# Side-chain preferences of a minibinder for a bacterial transcriptional repressor

The target is a bacterial transcriptional repressor with the sequence: MSTTKASSTEPSERVTELRDVLRAAGLRTTMPRMAVYTQLQGARGPVSHGEVAEALEPQGIDRATVYRILIDLCDAGLAQRTDSGDHLWRFELESKRDKHHDAGGHAHFTCTDCGTVECLPKAVLQLTKQPKVPRAVAQKRVEIQVKGVCDACAT

The starting minibinder has the sequence: MTIVEYIKSILDELGYDYEEDGGVLFIVSVPLPNGRKRNYELLPSKNVDPDDEDWSDWLKYEVEVEENGERRKYYVLIREDKEEPLQ

Computed backbone of the complex, before any changes:
């Protein structure tokens, strides 16, 4: 069985799919906009503007332009801006949020040293039913924030 | 003084609270009379074309600062965010 659909996962096909997503949302398919979207697509959780801008600095994309693009993506409904409790906006693609919603519970790990945020799988944290909790907790209509030192900072 | 120091000096003089992300994004909270606040997002940049249609919804202020004896021109790009409760 030597034939696989590896060509459907090639970078050129992903670029075409990305252009279609942006175009369907009414956005021009500029290189900076595609680069920002790709950064969000590869992120392990919500990322700050500074994290995206730093990652794209080698490509010469202006930091202010990165932020405008993030806002445009949010206005177009492709991304969500959130405050993870440290008064710093973070951004995540709606398509990735939909996956976390399907898995139940939405928990984030935030590193207290570097500020990196990762989404935690549903199986890591579970809320138990207790008679004295608010209905939102009992119905799992809450956001869970977990704080600690990440593996990179713990070394 | 750097553009960042200039922006901070203005915000301090006006008495506004702000948060900074990496020295390039400022989130400024302005209290409103009705117990609410309005947030503004400020971005200094020297590489932005202010006439670009993609920036049409942003306020743009041209600022000149002297950094290390050289005069440098920046745009301070400003976006008004939604009102929020003050606390």
């Amino acid at each position: 069985m030597s034939t696989t659909k590896a060509s459907s996962t090639e970078p050129s096909e992903r670029v075409t799919e990305l252009r279609d997503v942006l175009r369907a949302a009414g956005l021009r398919t500029t290189m900076p906009r595609m680069a920002v979207y790709t950064q969000l697509q590869g992120a392990r959780g919500p990322v700050s503007h500074g994290e995206v801008a730093e990652a794209l600095e080698p490509q010469g994309i202006d930091r202010a332009t990165v932020y405008r693009i993030l806002i445009d993506l949010c206005d177009a409904g492709l991304a969500q801006r959130t405050d993870s409790g440290d008064h710093l906006w973070r951004f995540e693609l709606e398509s990735k949020r939909d996956k976390h919603h399907d898995a139940g519970g939405h928990a984030h790990f935030t590193c207290t040293d570097c500020g990196t945020v990762e989404c935690l799988p549903k199986a890591v944290l579970q809320l138990t039913k207790q008679p004295k909790v608010p209905r939102a907790v009992a119905q799992k209509r809450v956001e869970i924030q977990v704080k600690g030192v990440c593996d990179a900072c713990a070394t | 003084m750097t553009i960042v120091e200039y922006i901070k000096s203005i915000l301090d003089e006006l008495g506004y609270d702000y948060e900074e992300d990496g020295g390039v994004l400022f989130i400024v909270s302005v209290p409103l009379p009705n117990g609410r606040k309005r947030n503004y997002e400020l971005l200094p940049s020297k590489n932005v074309d202010p006439d670009d249609e993609d920036w049409s919804d942003w306020l743009k202020y041209e600022v000149e600062v002297e950094e290390n004896g050289e005069r440098r021109k920046y745009y301070v790009l400003i976006r008004e965010d939604k009102e929020e409760p003050l606390q």

All structures and binding effects described here come from computation rather than measurement.

## The strands facing target Tyr67 and His87

With Asp21Leu/Leu25Val/Glu41Pro/Asp81Asn, predicted binding weakens greatly. In the starting binder, Asp21 hydrogen-bonds to the backbone of target Gly50, Leu25 and Glu41 lie against target Tyr67, and Glu41 and Asp81 form salt bridges with target Arg81. The mutations remove three interacting carboxylates, but the variant cannot be placed reliably, so the cause is uncertain. The starting sequence remains the working design.

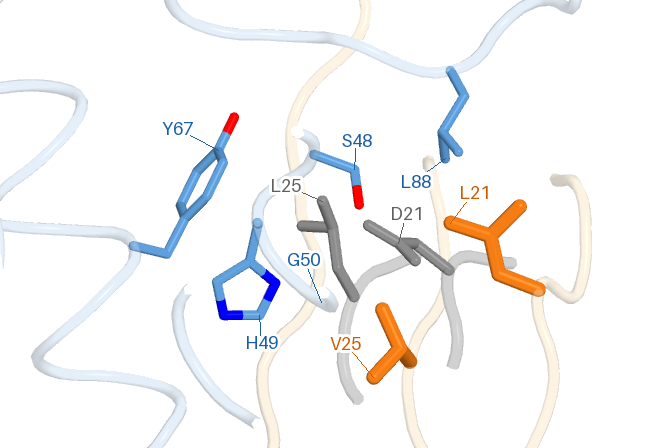
Asp21Leu/Leu25Val laid onto the earlier pose near target Gly50, Tyr67 and Leu88, with old side chains gray, new ones orange and target residues blue. The close-ups each come from a single predicted structure, whose polar contacts are dashed; the description keeps to bonds found in a majority of the models.

The next trial, Glu13Arg/Glu19Tyr/Asn39Arg/Glu41Pro, is predicted to be strongly stabilizing for binding. Binder Tyr19 keeps the contact with target His87 and adds a hydrogen bond to it. Binder Arg39, unlike the asparagine, reaches the target, pairing with its Asp83 and resting on its Trp89. Binder Pro41 gives up the hydrogen bond to target Tyr67 and the salt bridge to Arg81, but touches both Tyr67 and Trp89, suggesting that this aromatic patch suits a nonpolar partner. Binder residue 13 has no lasting contact in either form. Credit cannot be divided, and all four mutations enter the working design.

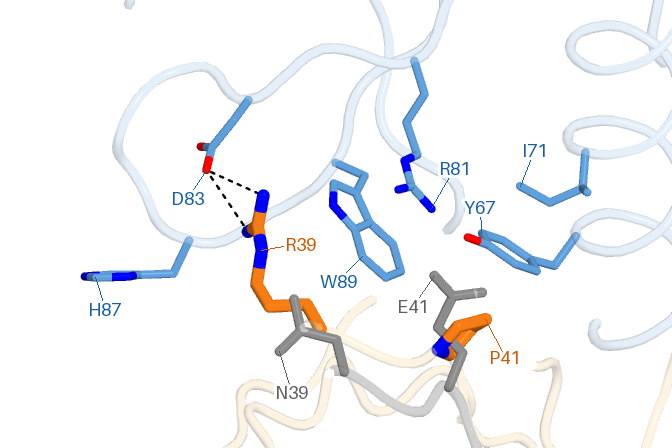
Glu41Pro/Asn39Arg beside target Tyr67, Arg81, Asp83 and Trp89.

The Glu20Arg/Leu43Phe variant is predicted to bind far less tightly than the working design. Binder residue 20 only grazes target Leu88 before and after, which directs suspicion to position 43. Leucine there fits against target Ala64 and Tyr67, whereas phenylalanine also reaches His49 and Arg63. The ring may crowd the site despite its added contacts, although the charge reversal could also contribute.

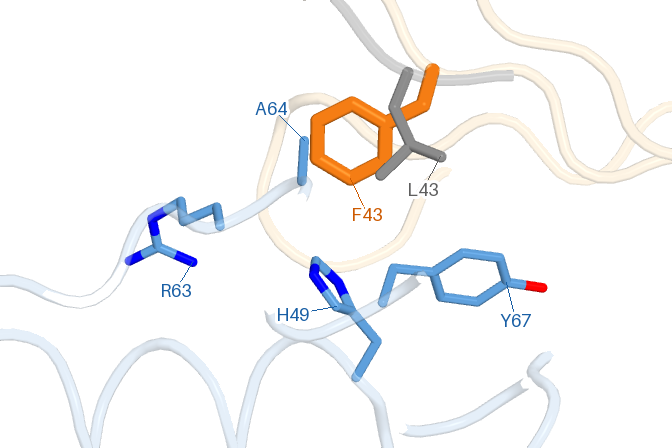
Leu43Phe among target His49, Arg63, Ala64 and Tyr67.

## The loop at target Arg68 and the binder sheet

Against the working design, Tyr19Glu/Val24Phe/Asp54Tyr/Trp55Tyr is expected to lose heavily on binding. Binder Asp54 forms salt bridges with target Arg28 and Arg68, while binder Trp55 covers target Ala64, Thr65 and Arg68. Tyrosine supplies neither the charge of aspartate nor the full surface of tryptophan. These losses may matter, but no dependable pose emerges to separate them from the strand mutations.

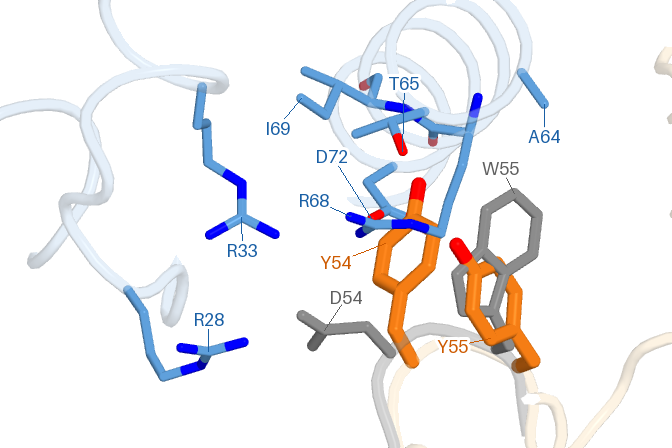
Asp54Tyr/Trp55Tyr laid onto the earlier pose near target Arg28, Ala64, Thr65 and Arg68.

With Arg39Lys/Pro41Phe/Trp55Tyr/Trp58Phe, modelled binding falls sharply. Both binder tryptophans lie against target Arg68, and binder Trp58 also meets target Tyr67. Broad indole rings are good partners for arginine, and smaller rings may cover it less well. The variant's placement is uncertain, however, and no single mutation can be blamed.

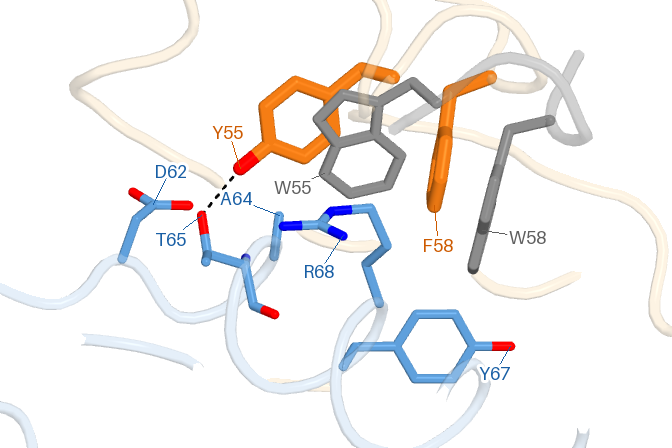
Trp55Tyr/Trp58Phe beside target Ala64, Thr65, Tyr67 and Arg68.

For Tyr19Val/Ile27Phe/Arg39Leu/Leu43Trp, the computed verdict is a large destabilization of binding. The mutations remove the binder groups that bond to target His87 and Asp83. They also enlarge binder Ile27, which touches target Leu88 and Trp89, and binder Leu43. Crowding at position 43 is again plausible, though there is no reliable pose in which to check it.

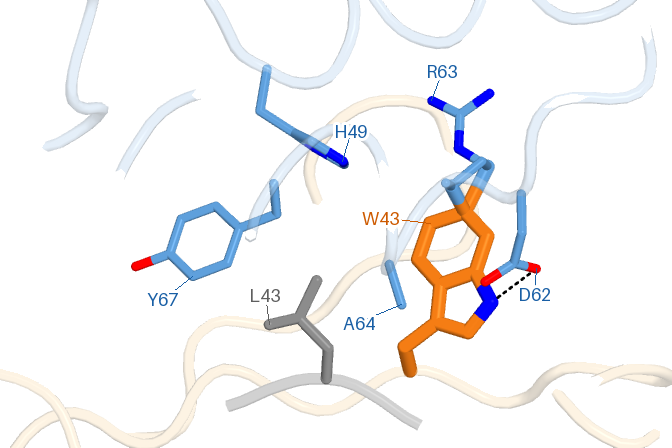
Leu43Trp near target His49, Arg63, Ala64 and Tyr67.

The Tyr19Glu/Leu25Asp/Pro41Glu/Leu43Asp variant is expected to bind much more weakly than the working design. Binder Leu25, Pro41 and Leu43 all present nonpolar surface to target Tyr67. Carboxylates in their place would be costly to bury and could repel one another, which may explain why no convincing complex is found.

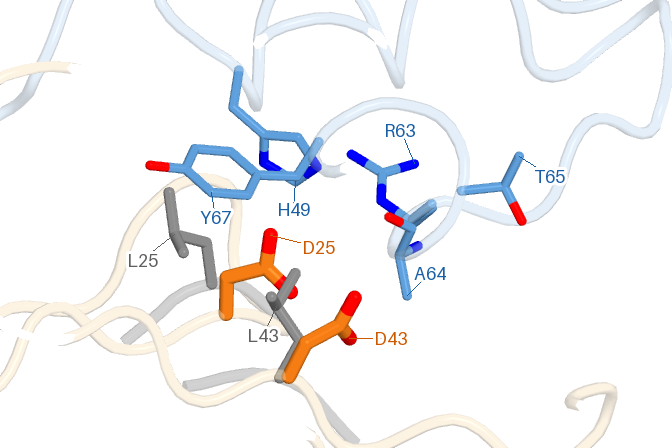
Leu25Asp/Leu43Asp laid onto the earlier pose near target His49, Ala64 and Tyr67.

Against the working design, Tyr19Thr/Val24Trp/Tyr40Val/Leu43Tyr loses by a wide margin in predicted binding. Binder Thr19 still touches target His87, now bonding to its backbone, and binder Trp24 meets target Arg63 as valine does. Binder residue 40 loses only a glancing contact with target Trp89. Tyrosine at 43, like phenylalanine, extends to target His49 and Arg63, and nearby binder Ser45 loses its hydrogen bond to target Asp62. This is compatible with excess bulk at 43, without isolating it.

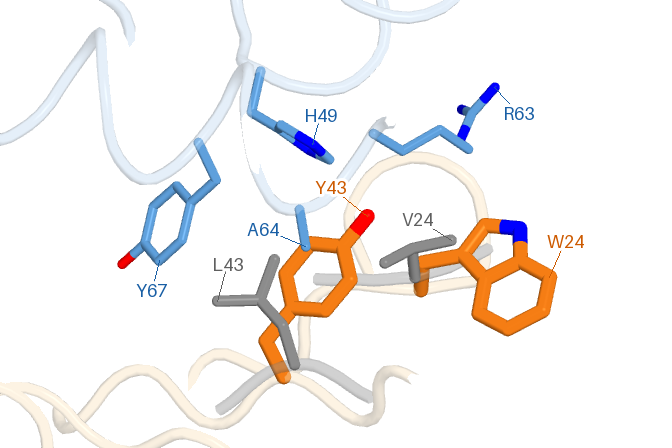
Leu43Tyr/Val24Trp with target His49, Arg63, Ala64 and Tyr67.

## Along the target helix from Arg63 to Asp75

With Arg39Asn/Pro41Phe, predicted binding improves. Restoring binder Asn39 gives up the contacts with target Asp83 and Trp89, so that salt bridge appears dispensable. Binder Phe41 keeps target Tyr67 as a partner and exchanges Trp89 for Ile71, plausibly covering the nonpolar side of the helix better. Meanwhile, binder Val24 takes over from Leu25 against target His49 and Tyr67. Both mutations join the working design. The earlier loss involving Phe41 therefore probably reflects the mutations accompanying it.

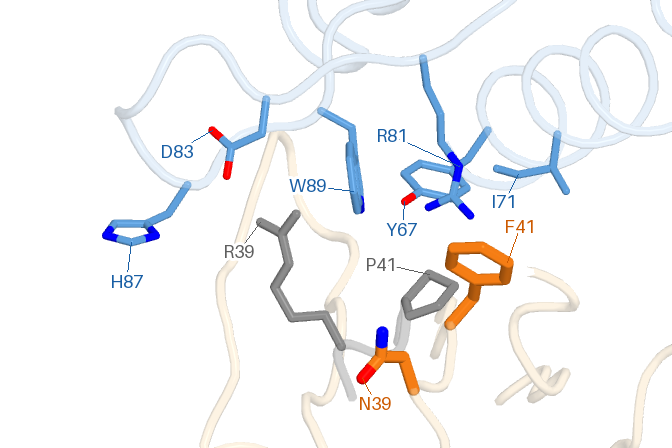
Pro41Phe/Arg39Asn beside target Tyr67, Ile71, Asp83 and Trp89.

The trial of Glu20Asp/Leu43Ile/Asp54Thr/Arg79Pro is computed to be destabilizing for binding. In the working design, binder Asp54 pairs with target Arg28, Arg33 and Arg68, and binder Arg79 with target Asp75. Threonine offers only packing and a backbone hydrogen bond to target Arg68, while proline rests on target Tyr67. The pose shifts, and binder Ile43 gains contact with target Arg63. The new contacts seem not to compensate for the lost salt bridges.

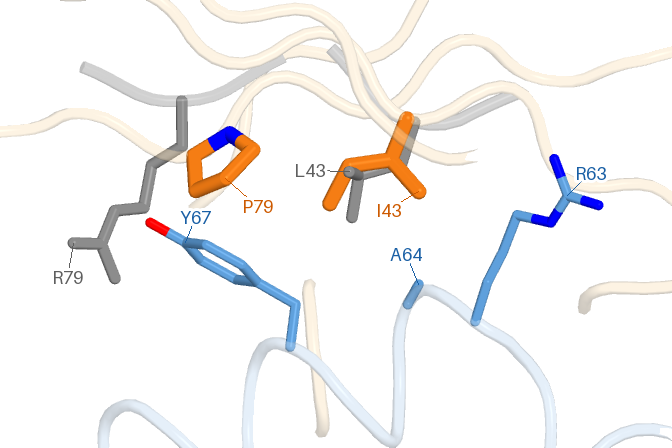
Leu43Ile/Arg79Pro near target Arg63, Ala64 and Tyr67, with the old binder laid onto the new pose.

## The turn beside target His49 and Arg63

The Asp21Asn/Gly22Tyr/Arg79Lys/Lys82Leu variant binds far less tightly than the working design in the prediction. Binder Asp21 hydrogen-bonds to the backbone of target His49 and Gly50, and the backbone of binder Gly22 bonds to target Arg63. Neutralizing the aspartate and enlarging the glycine could upset this turn, while leucine cannot keep the salt bridge from binder Lys82 to target Asp75. Without a trustworthy pose, these remain possibilities.

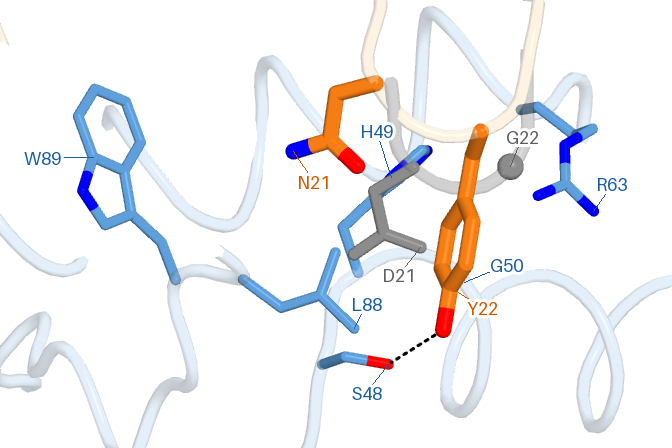
Asp21Asn/Gly22Tyr near target His49, Gly50, Arg63 and Leu88.

Against the working design, Gly22Thr/Trp58Asn is predicted to lose badly on binding. Branched threonine may resist a turn conformation open to glycine, and asparagine removes the ring that binder Trp58 lays against target Arg68. The variant has no well-defined placement, and either mutation could be responsible.

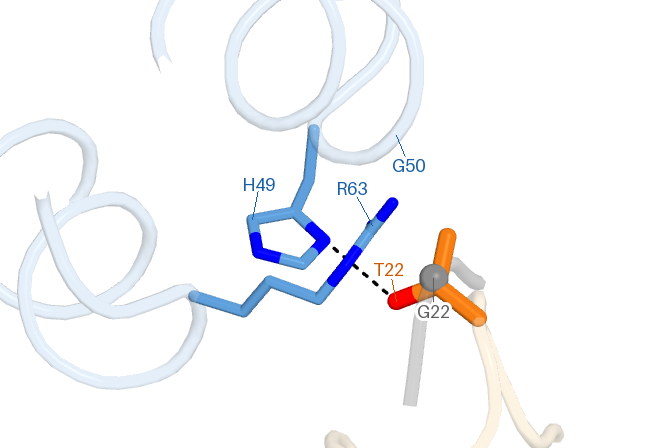
Gly22Thr beside target His49, Gly50 and Arg63.

## The first strand and the flanking loops

With Tyr19Val/Glu83Pro, computed binding weakens greatly. Binder Tyr19 rests on target His87, whereas the shorter valine meets Leu88 instead. Proline abolishes the salt bridge and packing between binder Glu83 and target Arg81. Binder Asp21 also loses its hydrogen bonds to target His49, so the penalty may be spread across several sites.

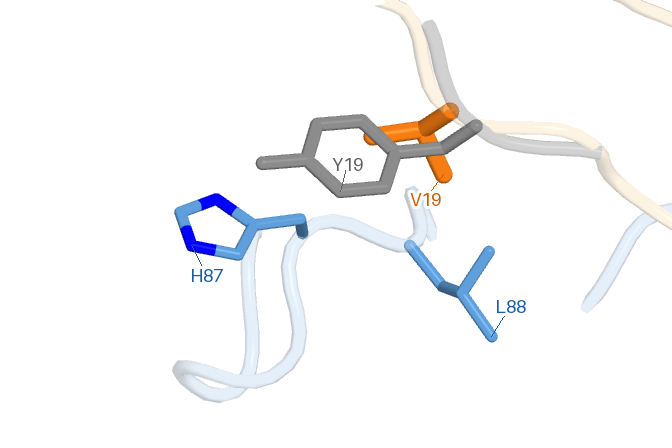
Tyr19Val with target His87 and Leu88.

For Pro44Ile/Trp58Asp, the prediction is a strong destabilization of binding. Binder residue 44 merely brushes target Ala64 in either form. Aspartate at 58 loses the contact with target Arg68 despite its complementary charge, suggesting that packing matters more here. Binder Asp21 also loses its bonds to target His49 and Gly50, and a backbone effect from replacing proline cannot be excluded.

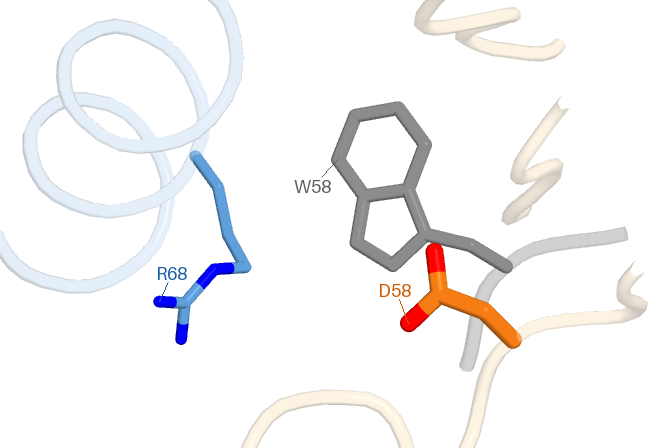
Trp58Asp beside target Arg68.

The Asn47Glu/Val48Gln variant is modelled as binding less tightly than the working design. Faint contacts with target Asp62 and Thr65 disappear, as do the salt bridges from binder Asp52 to target Arg28 and from binder Lys82 to target Asp75. Binder Leu86 gains contact with target Asp83 and Trp89. Glutamate may be repelled by target Asp62, but the local contacts explain little of the result.

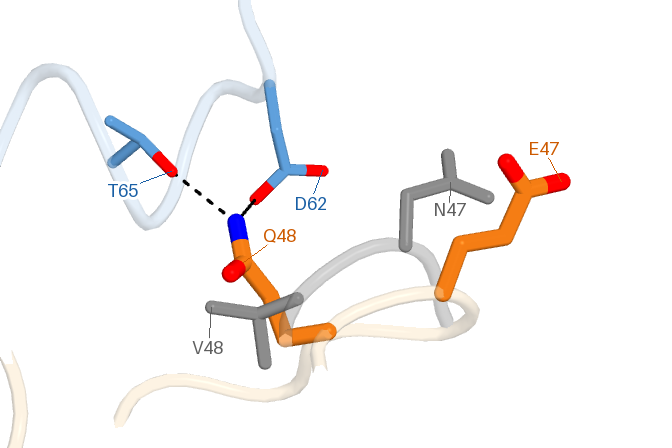
Asn47Glu/Val48Gln near target Asp62 and Thr65.

## The interface as a whole

The best design is the working design left by Arg39Asn/Pro41Phe. It differs from the start by Glu13Arg/Glu19Tyr/Glu41Phe and is predicted to bind far better, with a confidently modelled interface.

Its sequence is: MTIVEYIKSILDRLGYDYYEDGGVLFIVSVPLPNGRKRNYFLLPSKNVDPDDEDWSDWLKYEVEVEENGERRKYYVLIREDKEEPLQ

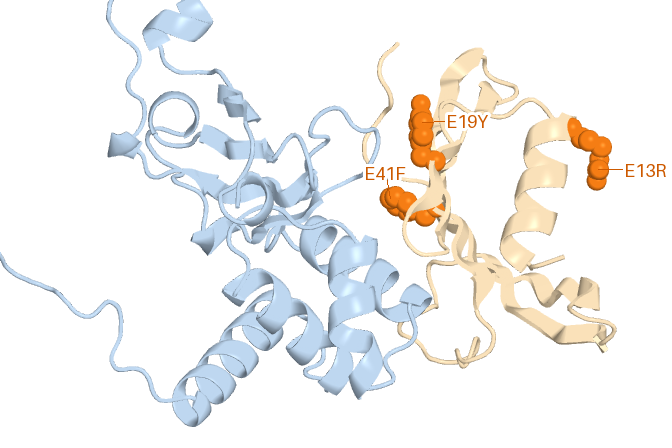
The final complex, with the target pale blue, the binder pale orange and the side chains that differ from the start as orange spheres.

The predictions favor a nonpolar binder surface around target Tyr67, made of valine at 24, phenylalanine at 41 and leucine at 43. They also favor binder Tyr19 against target His87, and binder Trp55 and Trp58 against target Arg68. Hydrogen bonds come from binder Asp21, Gly22 and Ser45. Acidic binder residues at 52, 54, 81 and 83 complement the target's arginines, while basic ones at 79 and 82 pair with target Asp75.

The predictions disfavor variants that put aromatic bulk at binder position 43, bury acids against target Tyr67, shrink Tyr19 or the loop tryptophans, replace Asp21 or Gly22, or remove the charge of Asp54. Because every trial combines mutations, these preferences rest on recurring patterns rather than isolated effects.